The target is a fungal rhodanese domain-containing protein, or possibly one domain of it. The site is a mostly helical surface that mixes hydrophobic and charged side chains, and the binder is a nanobody.

Target sequence: MAVRYILPDELASIIKSDRVPWKDYCVVDVRDDDWHGGNIKGAHNSPSHGFLLKVDELVKDTKHVPLVIFHCALSQVRGPKAARIYAETRSLLQAEGEDIPHEILILRGGFSDFQAKFRDDPQLVENWDAEVWAAEWAI

Starting nanobody: EVQLVESGGGLVQPGGSLTLSCAASGFTVSSNDMAWYRQAPGKKRELVAFITDDGEAYYMDSVKGRFTISRDNAKNSVYLQMNSLRAEDTAVYYCAAFLETQPGFSWGQGTLVTVSS

Structure prediction before any mutation:
Amino acid sequence: MAVRYILPDELASIIKSDRVPWKDYCVVDVRDDDWHGGNIKGAHNSPSHGFLLKVDELVKDTKHVPLVIFHCALSQVRGPKAARIYAETRSLLQAEGEDIPHEILILRGGFSDFQAKFRDDPQLVENWDAEVWAAEWAI
Amino acid sequence: EVQLVESGGGLVQPGGSLTLSCAASGFTVSSNDMAWYRQAPGKKRELVAFITDDGEAYYMDSVKGRFTISRDNAKNSVYLQMNSLRAEDTAVYYCAAFLETQPGFSWGQGTLVTVSS
């Protein structure tokens, strides 16, 4: 099952709209111990370690959410993997004859790119920590 | 081509033990996450256990402490050791691989495990 990418500006537009988290969209942040330096406002942390154990519950909780957006720090490995696991699991758990419209998206550039663009906007990024991002060798 | 072949299923009494094997070809087991799923009659396929490419094992609560997933990189194979088997463990067991070159999971054909008196 194919998944698609979404740009930071597109996600920002969704978050700043009148759309409601967990009703109209869900941001799933799969960072592990690197869950530092802030997060996308309203994001749900579902760590990539052991994600397969928890994905059934996530599918159940997001059954009627039309946009499910995955990311990690860079969205190069963990985010795309989680999105594909979610997509396969959703197909496995789908009831006979049921086809609820939805999109599974990956935030291009992960939290790293998102915070670089939007770190000063408390509607988009919360708990931002300048010390984490100022370190040359951090993350 | 990518192929997964399960074996080792059979009839076993409650409390008994069984070892399932999954022989992989067309890819390297040690470079990919590998999983065991099961499907009981009339139920959806569900996760049992998985082992990550770096060798960490994870288990669903229903089997934790009774089942052990492992791999043998030299034989390019994954195993599921099932101890203290219960009637509710009766299912077709499937080996699965998550490969970046494939759009979904790669599945074997399954091996039947029946736990009955």

Numbering runs sequentially along each chain, not by an antibody scheme. All structures and binding outcomes here are computed, and none has been measured.

At the start, the binder's Leu47, Phe50, Tyr58 and Met60 cover a patch formed by target Gly50, Leu52 and Leu53. Binder Asp33, CDR3 and Trp107 meet the target's helical stretch from Lys81 to Leu92. Each design edits the current lead, the best nanobody so far.

Is the effect of Y58R+Y59N on affinity enhancing, neutral or detrimental?

Prediction: Detrimental, so the starting nanobody remains the lead. In CDR2, Tyr58 rests against target Gly50 and Leu53, while arginine keeps only Leu53. Position 59 hardly reaches the target either way, and binder Leu47 loses target Leu53. A charge may suit this nonpolar patch poorly, though the two edits are not separated.

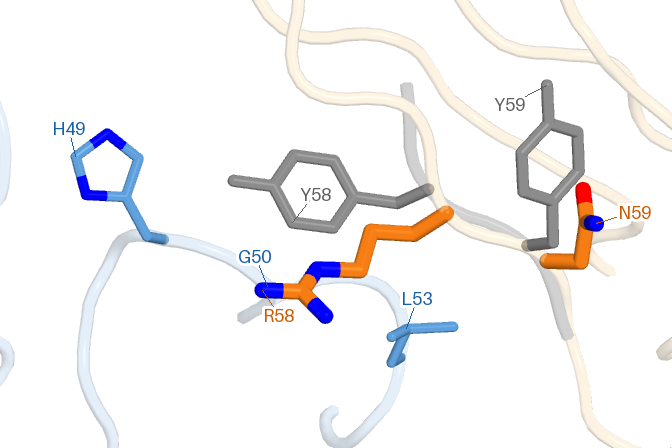
Y58R+Y59N beside target His49, Gly50 and Leu53, with old side chains gray, new ones orange and target residues blue. These views use one predicted model apiece and draw its polar contacts as dashes; the text goes by what most predictions agree on, which may be fewer bonds.

What consequence does D33F+E56L have for binding?

Prediction: Binding becomes weaker, and both edits are dropped. In CDR1, Phe33 still lies against target Lys81 but cannot form aspartate's salt bridge. In CDR2, Leu56 gives up a faint contact with target His49. The lost charge pair plausibly outweighs new contacts from binder Tyr58 and Phe98.

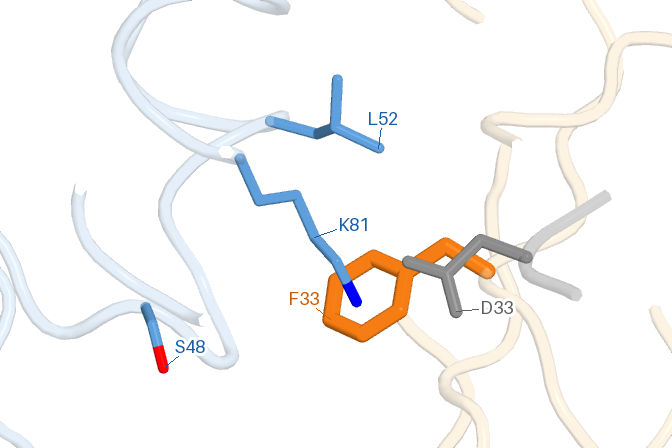
D33F with target Ser48, Leu52 and Lys81.

What is the expected affinity change for F98W+P103L?

Prediction: A large decrease, so the lead stands. Both original CDR3 residues only graze target Arg84, with Pro103 also near target Met1. The edited nanobody cannot be placed reliably, leaving no contacts to interpret. Tryptophan may be too bulky, or the loop may need proline's rigidity.

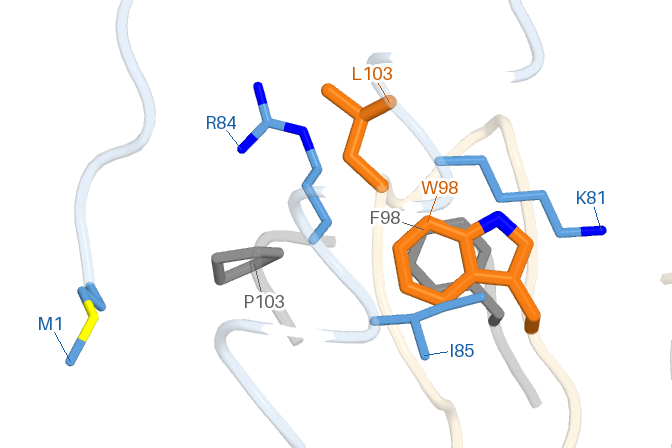
F98W+P103L with target Met1, Lys81, Arg84 and Ile85.

What's the binding verdict on F98L?

Prediction: Favorable, with stronger binding, and this design becomes the current lead. Where Phe98 merely brushes target Arg84, Leu98 settles against target Ile85. The smaller, branched side chain seems to fit this hydrophobic spot better than a ring.

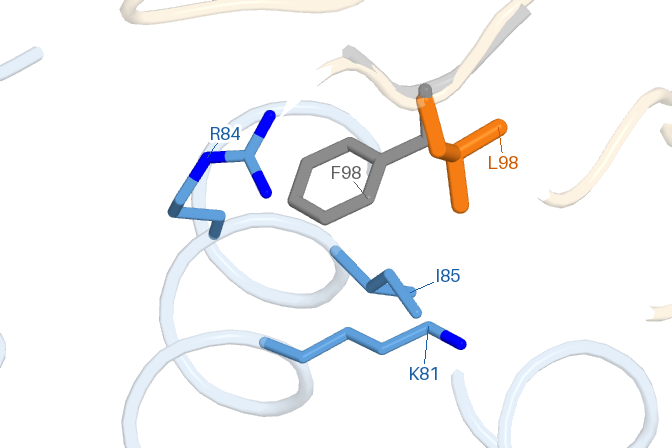
F98L with target Lys81, Arg84 and Ile85.

Is Y58F+G104H enhancing, neutral or detrimental to affinity?

Prediction: Enhancing, and both edits join the lead. Without tyrosine's hydroxyl, Phe58 keeps target Gly50 and Leu53 and adds His49. In CDR3, Gly104 scarcely meets target Arg84 and Glu88, whereas His104 hydrogen-bonds to Glu88. Either gain, or both, could account for the improvement.

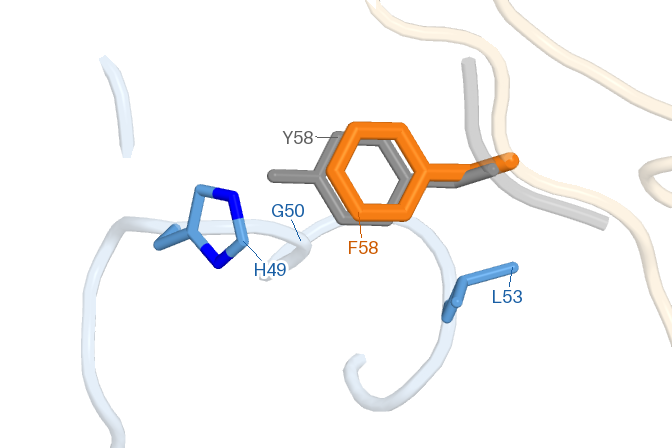
Y58F with target His49, Gly50 and Leu53.

What does A35L+L99A do to binding?

Prediction: Binding is about the same, and the lead is kept. In CDR1, Leu35 reaches target Leu52 more fully than alanine does. In CDR3, Leu99 only skims target Arg84, while Ala99 and binder Gln102 now form backbone hydrogen bonds to it. Losses may offset these gains: binder Leu47, Phe50 and His104 give up their links to target Leu53, Gly50 and Glu88, respectively.

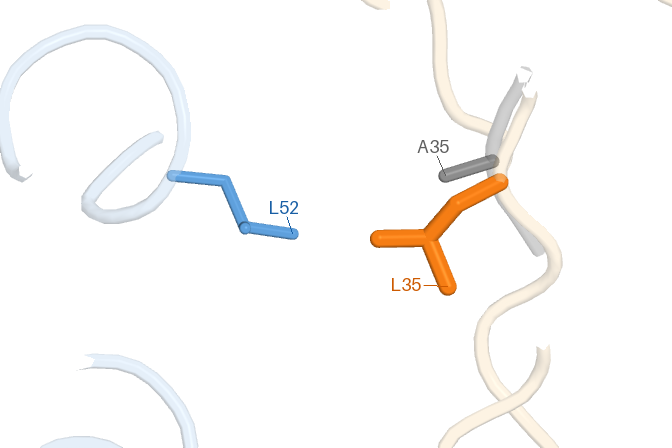
A35L with target Leu52.

What affinity change is expected from Q102D+F105R?

Prediction: A large decrease, and neither edit is kept. In the lead's CDR3, Gln102 lightly touches target Arg84, while Phe105 nestles against target Leu52, Ile85 and Glu88. No dependable binding arrangement emerges after the edits. Putting a charge into the ring's largely hydrophobic seat is a plausible cause, though Q102D may contribute.

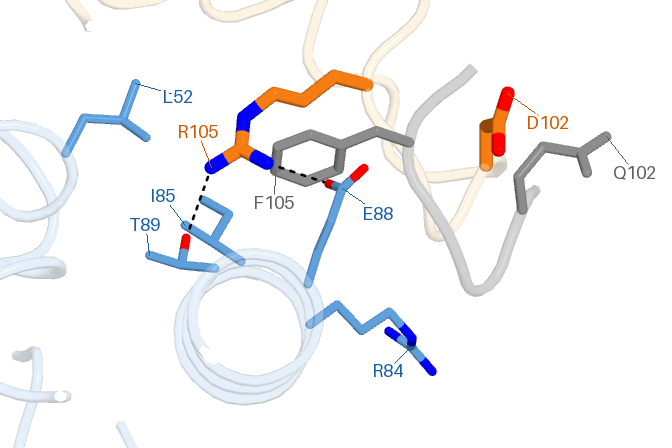
Q102D+F105R with target Leu52, Arg84, Ile85, Glu88 and Thr89.

What's the verdict on L98F+F105T?

Prediction: Unfavorable, with much weaker binding, so the lead holds. The edits replace both Leu98 and Phe105, which share contact with target Ile85, and the modelled complex becomes uncertain. L98F reverses an earlier gain, but the starting nanobody docks with Phe98, which suggests that small, polar threonine at 105 adds to the damage.

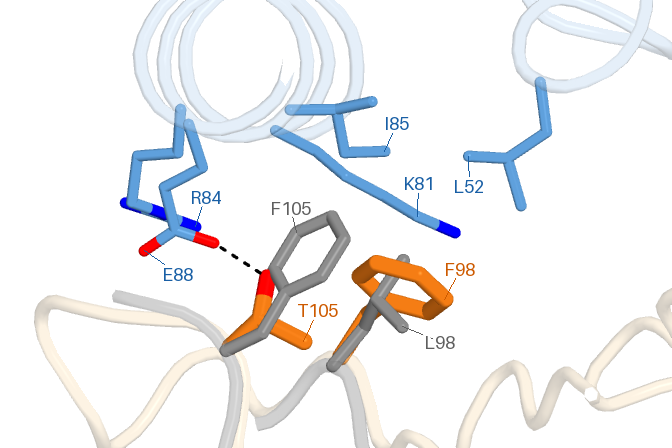
L98F+F105T with target Leu52, Lys81, Arg84, Ile85 and Glu88.

How would you classify F50M: enhancing, neutral or detrimental?

Prediction: Detrimental, so Phe50 stays. This CDR2 ring spans target Gly50, Leu52 and Leu53, while methionine retains only the two leucines. A broad, rigid ring probably covers the patch better than a flexible chain.

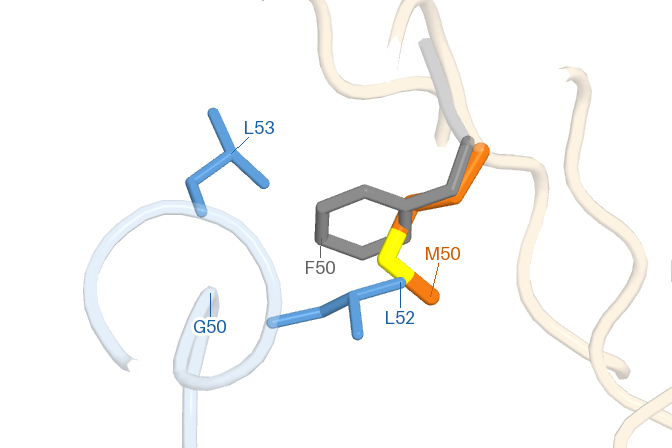
F50M with target Gly50, Leu52 and Leu53.

What consequence does A35L+F58M have for binding?

Prediction: Binding becomes stronger, making this design the current lead. Leu35 again turns a marginal contact with target Leu52 into a close one, and Met58 keeps phenylalanine's partners, target His49, Gly50 and Leu53. Binder Leu99 and Gln102 gain backbone hydrogen bonds to target Arg84, while binder Phe50 loses target Gly50 and binder His104 loses its bond to target Glu88. Better hydrophobic filling may help, but A35L is neutral alongside L99A, and neither edit earns the credit alone.

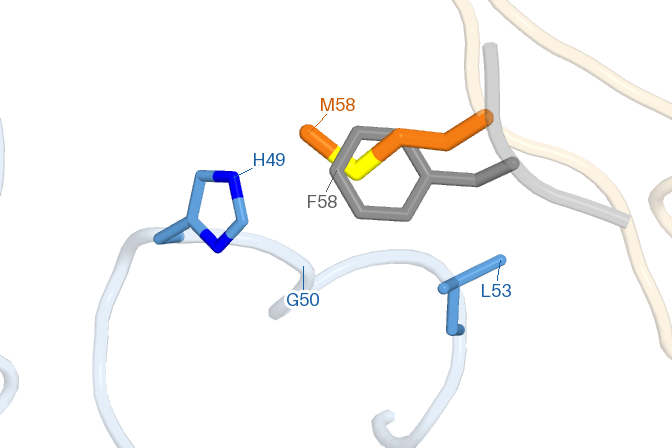
F58M with target His49, Gly50 and Leu53.

What is the expected affinity change for F105H?

Prediction: A large decrease, so the lead is unchanged. Phe105 presses against target Ile85 and Glu88 and makes a backbone hydrogen bond to Glu88. With histidine, the nanobody finds no convincing placement. This single edit suggests that a smaller, polar ring cannot supply the hydrophobic surface needed here.

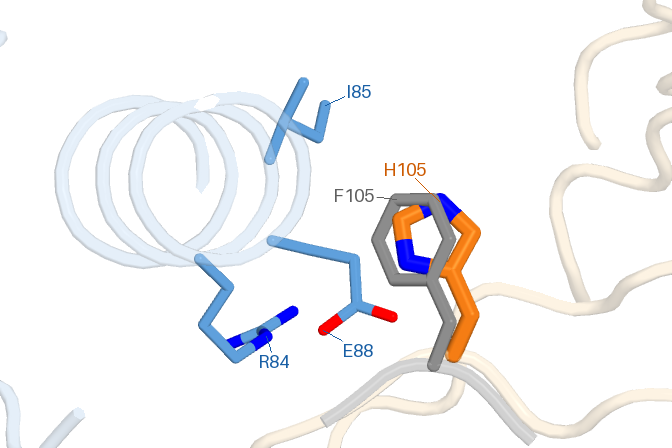
F105H with target Arg84, Ile85 and Glu88.

What's the binding verdict on L98I+H104F?

Prediction: Indifferent, with no real change, and the edits are set aside. Leu98 by now contacts target Lys81, Arg84 and Ile85, but isoleucine keeps only Ile85. Phe104 leans on target Arg84, whereas His104 just brushes target Glu88. The new contact may compensate for the losses, which include the backbone bonds from binder Leu99 and Gln102 to target Arg84.

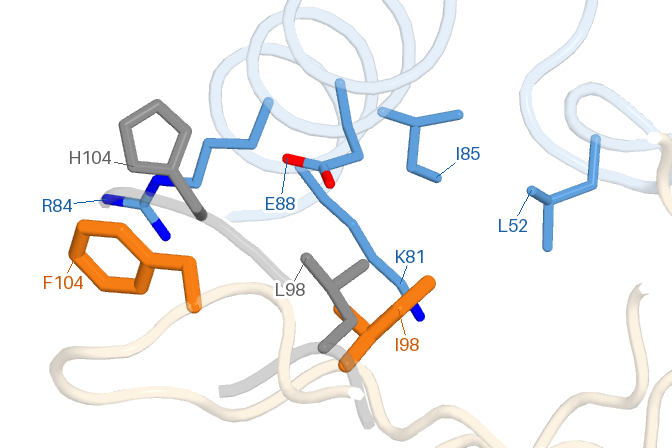
L98I+H104F with target Leu52, Lys81, Arg84, Ile85 and Glu88.

Is Y59N+L99Y enhancing, neutral or detrimental?

Prediction: Detrimental, and the lead stays. Position 59 remains at the fringe of target Leu53. Tyr99 preserves the backbone hydrogen bond to target Arg84, and binder Glu100 adds another, while binder Leu47 loses target Leu53. These contacts do not clearly explain the decline. Both designs containing Y59N fare worse, but neither tests it alone.

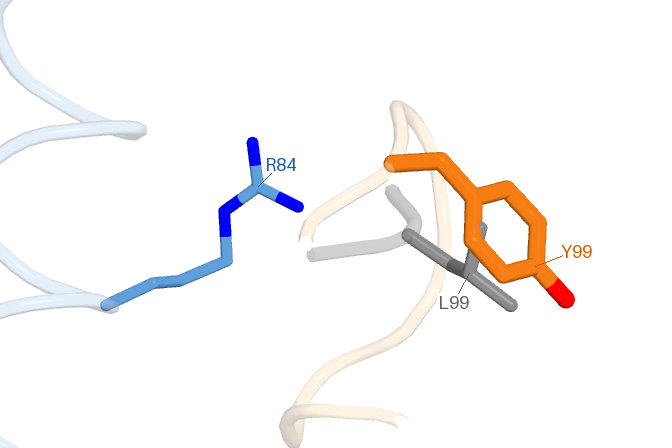
L99Y with target Arg84.

How does F105L affect binding?

Prediction: Binding becomes weaker, so Phe105 is retained. Leucine keeps the contact and backbone bond with target Glu88 but loses Ile85. Binder His104 gains a hydrogen bond to target Glu88 as binder Trp107 loses one, and binder Leu47 slips off target Leu53. Hydrophobic character seems enough to preserve docking, but leucine apparently lacks the ring's reach.

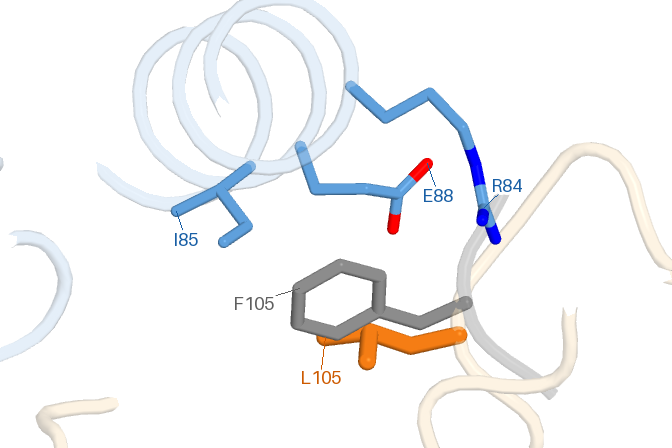
F105L with target Arg84, Ile85 and Glu88.

What affinity change is expected from E56D+F105L?

Prediction: A large decrease, and both edits are discarded. Leu105 again loses target Ile85, and now its backbone bond to Glu88 as well. In the lead, Glu56 touches and hydrogen-bonds to target His49, which the shorter aspartate hardly reaches. Because the drop exceeds that of F105L alone, glutamate's extra length appears to matter, at least alongside Leu105.

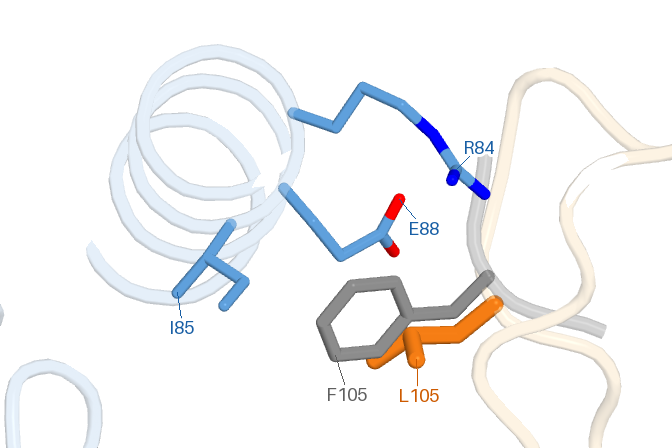
F105L, from the paired design, with target Arg84, Ile85 and Glu88.

The best design overall carries A35L+Y58M+F98L+G104H. It is predicted to bind far better than the starting nanobody, with a confidently modelled interface.

Final nanobody: EVQLVESGGGLVQPGGSLTLSCAASGFTVSSNDMLWYRQAPGKKRELVAFITDDGEAMYMDSVKGRFTISRDNAKNSVYLQMNSLRAEDTAVYYCAALLETQPHFSWGQGTLVTVSS

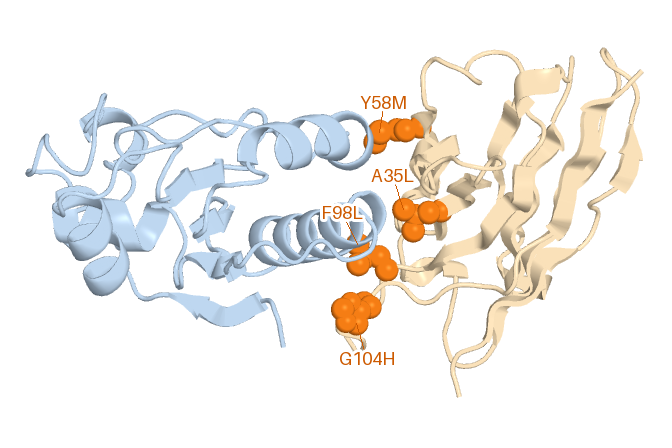
The whole final complex, with the target pale blue, the binder pale orange and side chains that differ from the start as orange spheres.

The predictions favor a binder that covers two hydrophobic areas with well-fitted side chains. Around target Ile85, they favor phenylalanine at binder position 105, where every design with a replacement fares worse, and a branched aliphatic residue such as leucine at 98. Around target Leu52 and Leu53, they favor the binder's Phe50 ring with nonpolar neighbors: Leu47, Met60 and the jointly introduced Leu35 and Met58. Binder framework residues Tyr37, Lys44, Arg45 and Trp107 extend the cover to target Leu92 and Leu93.

The favored polar links join binder Asp33 to target Lys81, binder Glu56 to target His49, binder Trp107 to target Glu88, and the CDR3 backbone to target Arg84 and Glu88. The predictions argue against smaller or polar residues at binder position 105, aromatic bulk at 98 and methionine at 50. Less firmly, since the evidence comes from paired edits, they also discourage arginine at 58, asparagine at 59, removing the acid at 33 and shortening the one at 56.